Student: Which surface of the target, a universal stress protein from Anthocerotibacteraceae, does this 68-residue minibinder cover? Here are the sequences.

Target: MFRKLLVPMDFSAAALEACRIATELAQSGGATLWLLKIIEPSQETLNLEPMMALGAQQMFHDLDEQLLDANHTRLDALAQTLRDQGIPVETTVARGHPQDLVCRLAEDQGVDLIVMGSRGLGAFKQLFLGSVSNYVLQHASCPVLITRAPGSEPLN

Starting binder: DDNSITKRYTFRSDEHKVTVHVEVVIDLDTLTISRIVIRYDYDDGTIKITTIIIDDDGEITTTEEIIQ

Predicted complex (target, then binder):
């Protein structure tokens, strides 16, 4: 019986389907959901680290705070709809790198199952697995359930 | 007019003799950055414009233009 399910959330169709499936599992077993959004530093994702030497630190701080606040608000709204269905839900928005953090946080917090989409926002369409899900499958210390977005076409 | 917000920044590096103007568009559907335009106004009159587009698939396209 699972007691704590981790759902990495980037609001992609795959992640929302993962959340829907995790909700069904939590309802049947009485588990808690943990919705986790990880925000990478914007200068790294955009290859703009050299701008730091020009004085861009405050700009990237402001951008990252704006993104953090918006993601926190949307994650809380999703969590509340699930709580209205009677499911205990915890939320975390963290700064860092998903490949480094998902497995480590799951282990540290005693997560029993990771439920995640096969691909997130920005994954190449021709890949079955995105880089984060592929890494989690290889390194997680608990079971991982990979879900596909509704209407995904099978690989040929 | 779409579901986005635009942020604008200006900062100066006296060491590099440049004033930098940045326009950032944040897509509120994906909660990510979709476009950045960076204008470097160098004290010698050179202008560099770097445009970064992030499409719905997360692919990044960067272009640069230099005006002297």
């Amino acid at each position: 019986m699972f007691r704590k399910l981790l759902v990495p959330m980037d609001f992609s169709a795959a992640a929302l389907e993962a959340c829907r499936i995790a909700t069904e599992l939590a309802q049947s077993g009485g588990a808690t959901l943990w919705l986790l959004k990880i925000i990478e530093p914007s200068q790294e994702t955009l290859n703009l680290e050299p701008m730091m030497a020009l004085g861009a630190q405050q700009m990237f701080h402001d951008l990252d705070e704006q993104l953090l606040d918006a993601n926190h608000t949307r994650l809380d709204a999703l969590a509340q709809t699930l709580r209205d269905q009677g499911i205990p839900v915890e939320t975390t928005v963290a700064r860092g790198h998903p490949q480094d953090l998902v497995c480590r946080l799951a282990e540290d917090q005693g997560v029993d199952l990771i439920v995640m989409g096969s691909r997130g926002l920005g994954a190449f369409k021709q890949l079955f697995l995105g880089s984060v899900s592929n890494y989690v499958l290889q390194h997680a210390s608990c079971p991982v359930l990979i879900t596909r977005a509704p209407g995904s076409e099978p690989l040929n | 007019d779409d579901n986005s917000i635009t942020k604008r920044y200006t900062f100066r590096s006296d060491e590099h003799k440049v004033t930098v103007h940045v326009e950032v568009v944040i897509d509120l559907d994906t909660l990510t950055i979709s476009r950045i335009v960076i204008r470097y106004d160098y004290d010698d009159g050179t202008i560099k414009i770097t445009t970064i587009i992030i499409d719905d698939d997360g692919e990044i396209t960067t272009t640069e233009e230099i005006i002297q």

Tutor: The binder lays its sheet across a mostly helical surface. The target offers a greasy stretch of Leu46, Leu48, Met51, Leu54, Met59, Leu63 and Leu67, with polar Asp62, Gln66, Asn71 and Arg74 alongside. All structures and binding effects here are computed predictions, with no experimental measurement behind them. We compare each mutant with the parent sequence, the best binder so far.

Student: What does K7R/L31I/E59V do?

Tutor: The score is essentially unchanged, so the parent stays. On the binder's first strand, Arg7 hydrogen-bonds to target Gln66, which lysine only grazed. Ile31, on the third strand, keeps leucine's contacts with target Ala70, Asn71 and Arg74 but loses target Phe11. Binder position 59 hardly reaches the target either way.

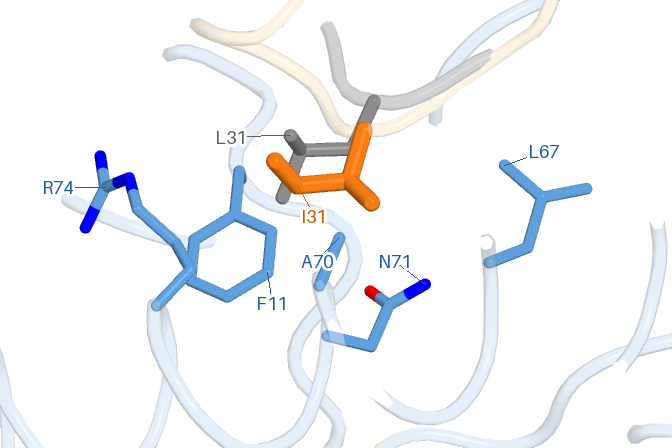
L31I beside target Phe11, Ala70, Asn71 and Arg74, with the old side chain gray, the new one orange and target residues blue. Only one of the repeated predictions is pictured each time, with dashes for its possible hydrogen bonds; the discussion ignores those that don't recur across predictions.

Student: And V22F/V24F/I36L?

Tutor: That is a large predicted loss. The binder's new second-strand rings still meet target Met59 and Leu63, and Phe22 adds Met51. Binder Leu36 trades target Leu46 for Leu48, while binder Ile38 and Ile52 lose Leu48. The rings may be too bulky for the sheet to lie close.

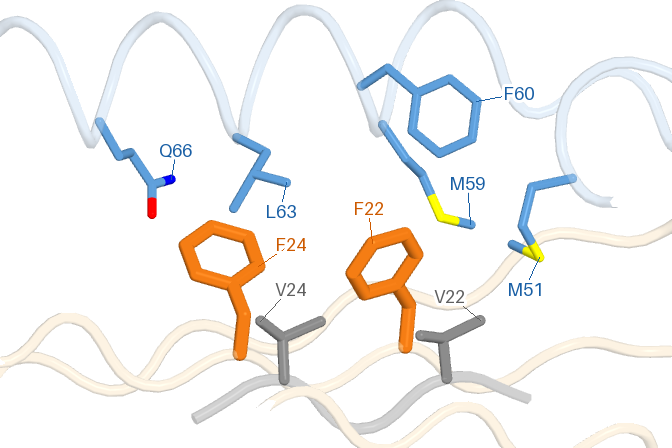
V22F and V24F with target Met51, Met59, Phe60 and Leu63.

Student: How does K7Q/F11Y/L31Y fare?

Tutor: It is far inferior by the score, and its placement is too uncertain to read new contacts. In the parent, binder Phe11 lies against target Leu54, Gly55 and Ala56. An added hydroxyl might suit that nonpolar spot poorly, but the other mutations could also be responsible.

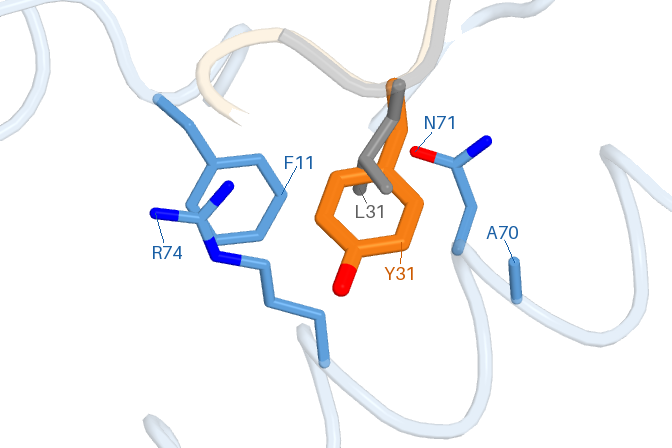
L31Y near target Phe11, Ala70, Asn71 and Arg74.

Student: What about I38V/Y40W, on the third strand?

Tutor: The pair gives a predicted loss. The binder's shorter Val38 keeps target Met51 but no longer reaches Leu48. Its Trp40 retains tyrosine's contact with target Leu54 and adds Met51. Perhaps the larger ring cannot make up for uncovering Leu48, though neither mutation appears alone.

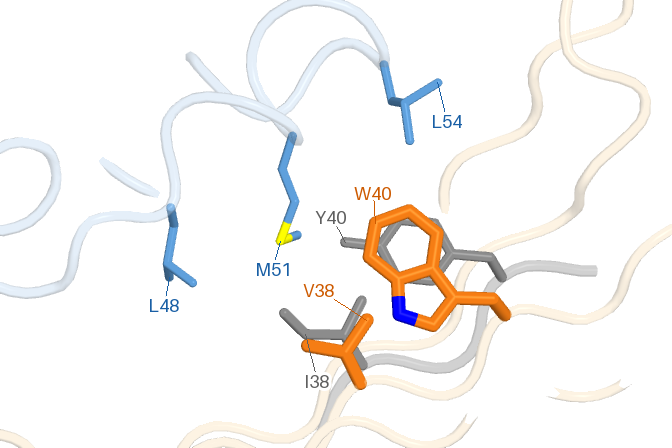
Y40W and I38V with target Leu48, Met51 and Leu54.

Student: Take Y9S/I33Y/D57T.

Tutor: It is inferior by the score. Binder Tyr9, on the first strand, rests against target Met59, Asp62 and Leu63 and hydrogen-bonds to Asp62; serine keeps only Met59. Thr57, in a binder loop, gives up aspartate's salt bridge to target Lys125. Those losses seem to outweigh binder Tyr33's new contact with target Ser42 and hydrogen bond to Asp64.

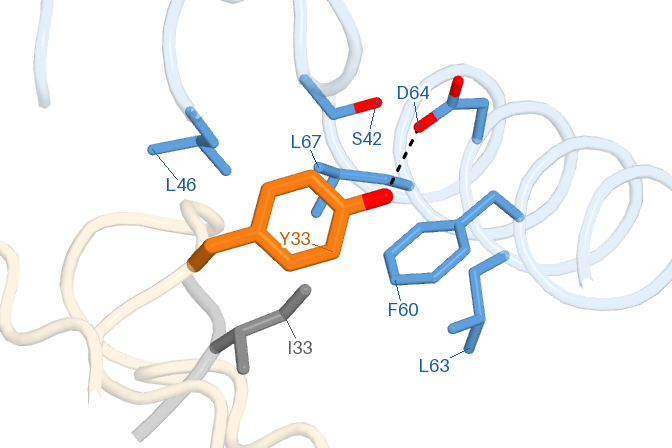
I33Y among target Ser42, Leu63, Asp64 and Leu67.

Student: What happens with R12Q/T32V?

Tutor: The score stays about level, and the parent is retained. Before and after, binder position 12 only brushes target Leu54, and position 32 only brushes Leu67. Such marginal contacts probably make the change in charge and polarity unimportant.

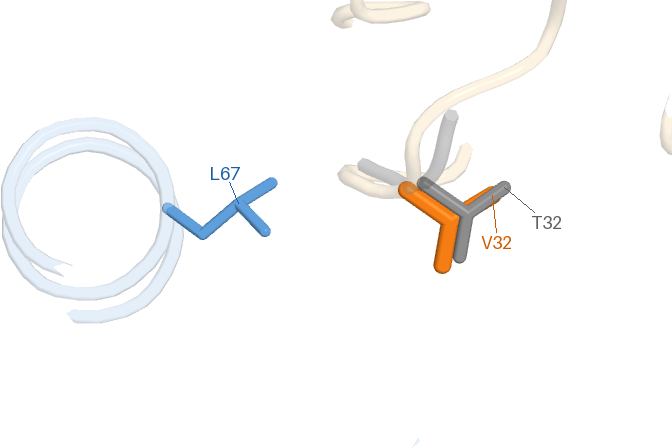
T32V next to target Leu67.

Student: And L31Y/D57E?

Tutor: It roughly ties with the parent, which stays. Binder Tyr31 loses target Phe11 but lies against Ala70 and Arg74, with a backbone hydrogen bond to Asn71. Binder Glu57 preserves the salt bridge to target Lys125. Since tyrosine is tolerated here, suspicion for the K7Q/F11Y/L31Y result shifts toward K7Q or F11Y.

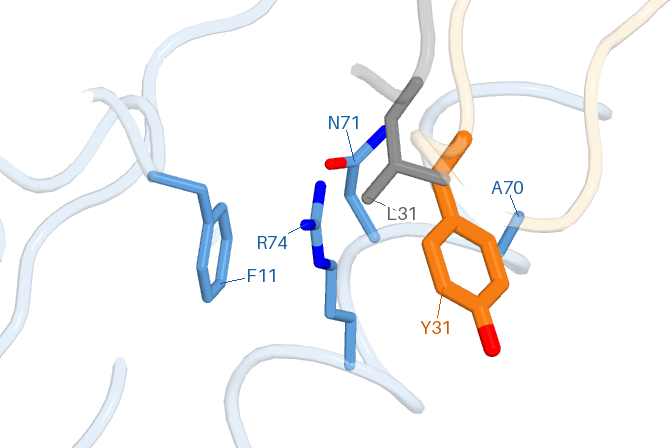
L31Y with target Phe11, Ala70, Asn71 and Arg74.

Student: What comes of F11N/L31R/D57Q?

Tutor: A large predicted loss, with no reliable binding arrangement. The binder gives up its ring beside target Leu54, puts a positive charge near target Arg74, and neutralizes its partner for target Lys125. Any of these could hurt.

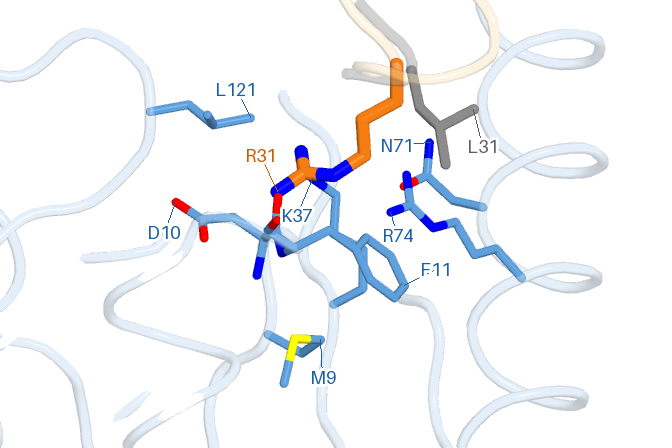
L31R laid onto the parent's pose, near target Phe11, Lys37, Asn71 and Arg74.

Student: How about K7V/V22K/L31A?

Tutor: By the score it is far inferior. Binder Val7 touches target Gln66, and Ala31 meets Asn71, adding a backbone hydrogen bond. Binder Lys22 leaves valine's partner, target Met59, for Met51, and contacts with Leu48 fall away. A charge in this greasy region is my main suspect, though it is not isolated.

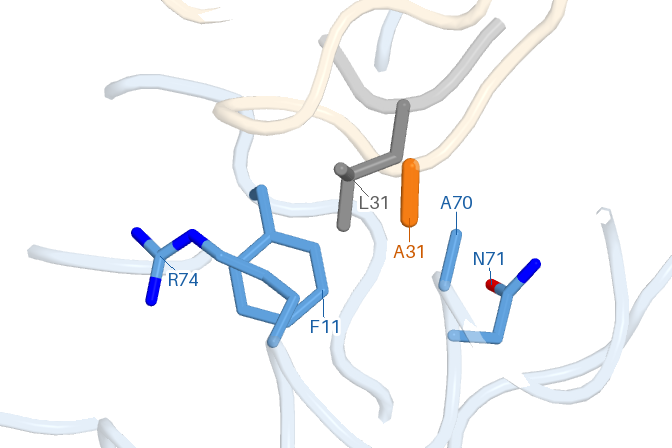
L31A beside target Phe11, Ala70, Asn71 and Arg74.

Student: What does V20I/L31G/D57E give?

Tutor: A predicted gain, and it becomes the parent sequence. On the second strand, binder Ile20 settles against target Leu54, which valine only skimmed. Gly31 exchanges leucine's packing for a backbone hydrogen bond to target Asn71, and binder Thr30 gains one to Arg74. Glu57 keeps its salt bridge to target Lys125 and adds a backbone bond with Gly122. Better nonpolar cover and backbone pairing may both help; the credit cannot be divided.

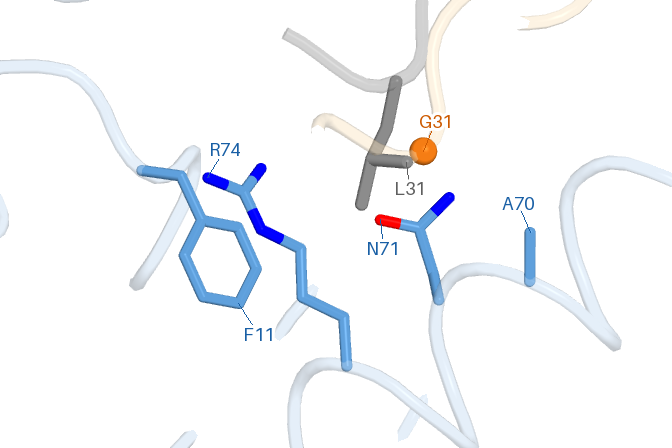
L31G with target Phe11, Ala70, Asn71 and Arg74.

Student: From that parent, what about Y9R/S13N/I38Q?

Tutor: The predicted loss is large, and the model cannot place the binder with confidence. Binder Tyr9 covered target Met59 and Leu63, Ser13 touched Leu54, and Ile38 met Leu48 and Met51. Charged or amide side chains plausibly suit these hydrophobic partners poorly.

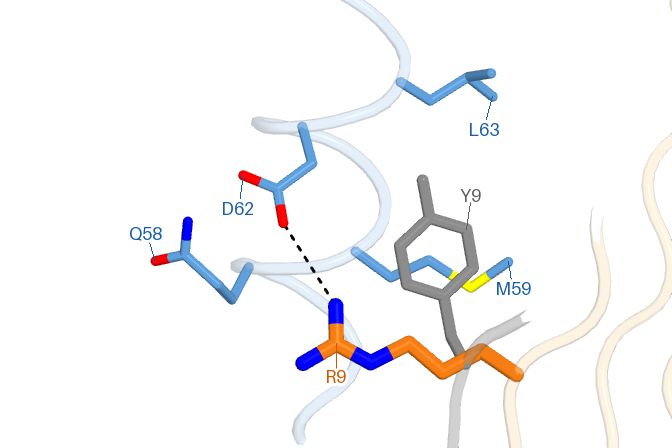
Y9R near target Gln58, Met59, Asp62 and Leu63.

Student: And Y9L/E59Q/I60V?

Tutor: This mutant is far inferior by the score. Binder Leu9 still covers target Met59 and Leu63 but cannot hydrogen-bond to Asp62, and binder Phe11 and Ser13 lose target Leu54. The two fifth-strand positions had only faint contacts, which suggests that hydrophobicity alone does not replace Tyr9.

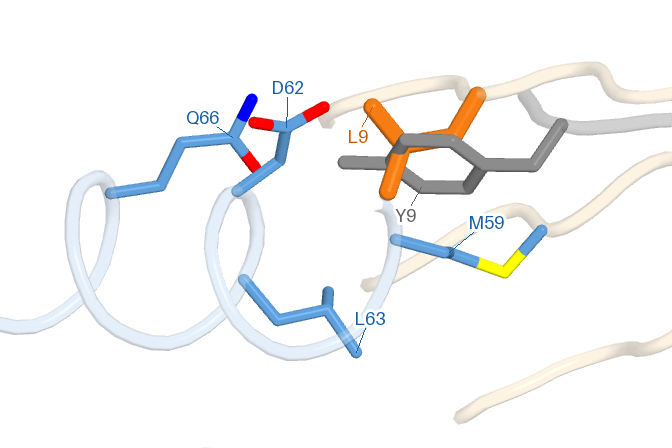
Y9L with target Met59, Asp62, Leu63 and Gln66.

Student: Where does Y9V/T32F land?

Tutor: Well below the parent: a large predicted loss, without a dependable pose. Valine lacks the reach and hydroxyl that binder Tyr9 offers target Asp62. Binder position 32, at the fringe of target Leu67, tolerated valine earlier, but a ring could crowd it.

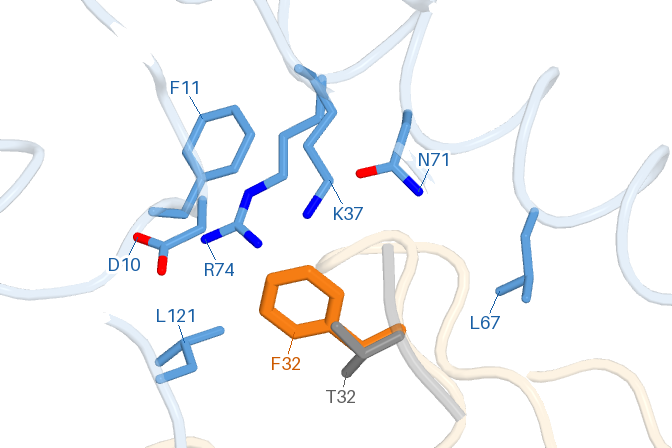
T32F among target Phe11, Lys37, Leu67 and Asn71.

Student: What of F11L/S13D/I33Q?

Tutor: It proves far inferior by the score, and the docking is again uncertain. The binder loses its ring against target Leu54, Gly55, Ala56 and Met59, gains a charge beside Leu54, and offers Leu67 an amide in place of isoleucine. Each could weaken nonpolar packing.

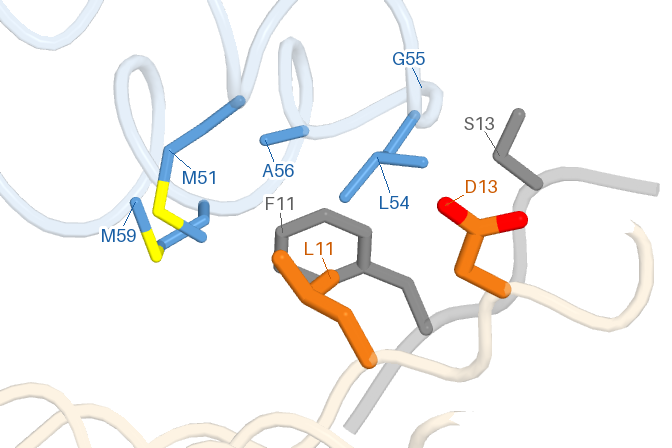
F11L and S13D near target Leu54, Gly55, Ala56 and Met59.

Student: How does Y9R/I52V compare?

Tutor: It brings a large predicted loss. Arginine could in principle pair with target Asp62, yet binder Arg9 keeps only Met59. Val52, on the binder's fourth strand, loses target Leu48, as does binder Ile38. Other binder isoleucines pick up target Leu63 and Leu46, apparently without compensating.

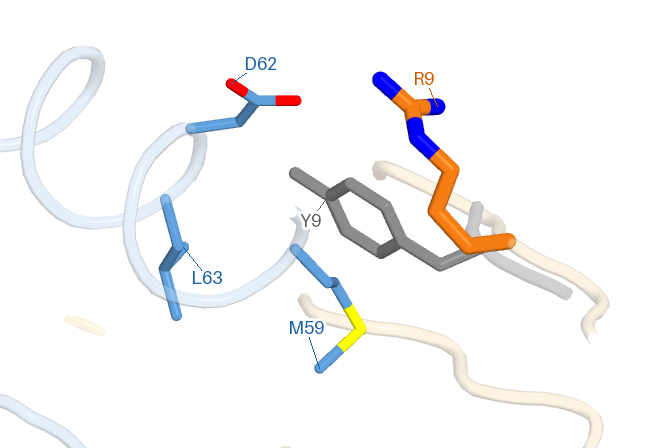
Y9R beside target Met59, Asp62 and Leu63.

Student: And I5R/G31A?

Tutor: This one is superior by the score and takes over as parent. On the first strand, binder Arg5 hydrogen-bonds to target Gln66, which isoleucine hardly reached. Ala31 keeps the backbone bond to target Asn71, while its methyl restores packing against Ala70, Asn71 and Arg74. Either or both may supply the benefit. Alanine's acceptability here also suggests that L31A was not the main problem in K7V/V22K/L31A.

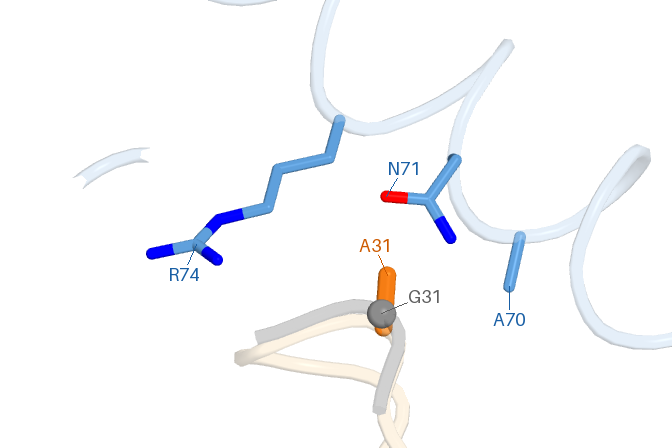
G31A with target Ala70, Asn71 and Arg74.

Student: What follows from Y9V/I26T/T30W?

Tutor: A large predicted loss. Binder Val9 retains only target Met59, and second-strand Thr26 loses isoleucine's contact with Gln66. Trp30, in a binder loop, trades the backbone bond to target Arg74 for packing against Leu63 and Gln66 and a hydrogen bond to Gln66. Binder Arg5 and Lys7 lose Gln66, so the tryptophan may simply displace existing partners.

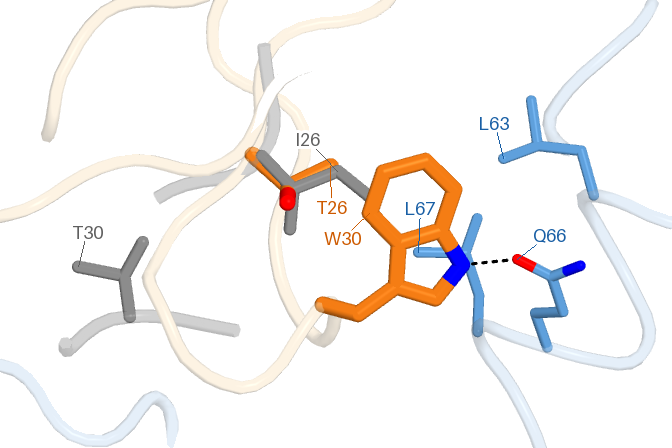
T30W and I26T near target Leu63, Gln66 and Leu67, with the old binder laid onto the new pose.

Student: What about Y9I/D29E/A31M?

Tutor: The score finds it far inferior, and the binder shifts on the target. Binder Ile9 loses target Asp62 and Leu63. Glu29 and Met31 keep their backbone bonds to target Arg74 and Asn71, but alanine's packing is gone. Position 31 has tolerated large residues before, so losing Tyr9 seems the likelier cause.

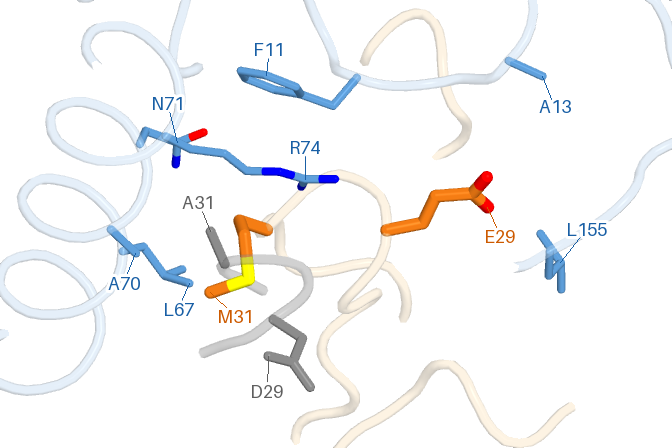
A31M and D29E near target Leu67, Ala70, Asn71 and Arg74.

Student: And V22M/I33F/I52W?

Tutor: The result is a large predicted loss. Binder Met22 adds target Leu63 to Met59, Phe33 spreads from Leu67 onto Ser42, Leu46 and Leu63, and Trp52 keeps Leu48. Meanwhile binder Ser13 loses target Leu54, and binder Ile54 loses target Leu46. Crowding is possible, but these contacts do not explain so large a drop.

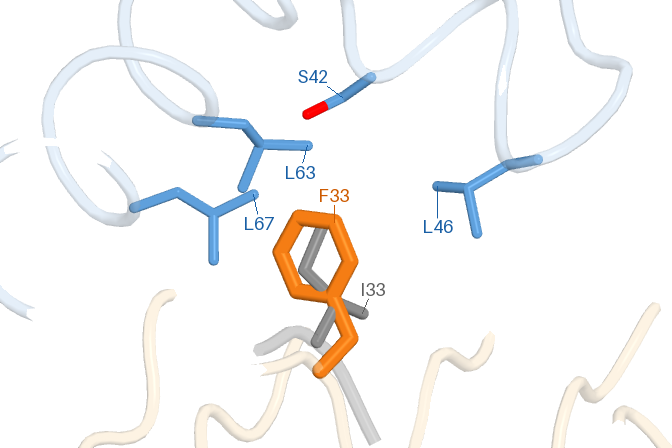
I33F among target Ser42, Leu46, Leu63 and Leu67.

Student: Which design is best overall?

Tutor: The one carrying I5R/V20I/L31A/D57E. It is far superior to the start by the score, with a confidently predicted interface.

Final binder: DDNSRTKRYTFRSDEHKVTIHVEVVIDLDTATISRIVIRYDYDDGTIKITTIIIDDEGEITTTEEIIQ

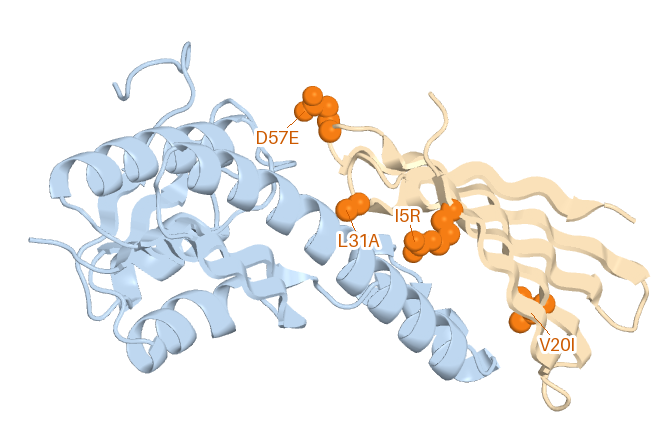
The final complex, with the target pale blue, the binder pale orange and side chains that differ from the start as orange spheres.

Student: So what does this target want from a binder?

Tutor: The predictions favor two aromatics on the binder's first strand. Tyr9 covers target Met59 and Leu63 while hydrogen-bonding to Asp62, and Phe11 lies over target Leu54, Gly55 and Ala56. Every mutant replacing either is inferior by the score, though always with other mutations present.

Around them, the predictions favor modest branched side chains: binder Ile20 for target Leu54, Val22 for Met59, Val24 for Leu63, Ile33 for Leu67, Ile36 and Ile54 for Leu46, and Ile38 and Ile52 for Leu48.

At the polar edge, the favored binder offers Arg5 to target Gln66, Lys7 to Asp62, and backbone hydrogen bonds from positions 29 to 31 to Arg74 and Asn71. Position 31 accepts several sizes, although both predicted gains carry a small residue there. Glu57 is carried along, but its salt bridge is not evident in the final model.

The predictions argue against putting charges or amides on the greasy stretch, shortening the isoleucines that cover target Leu48, or filling the sheet with larger rings, even when those rings touch more of the target.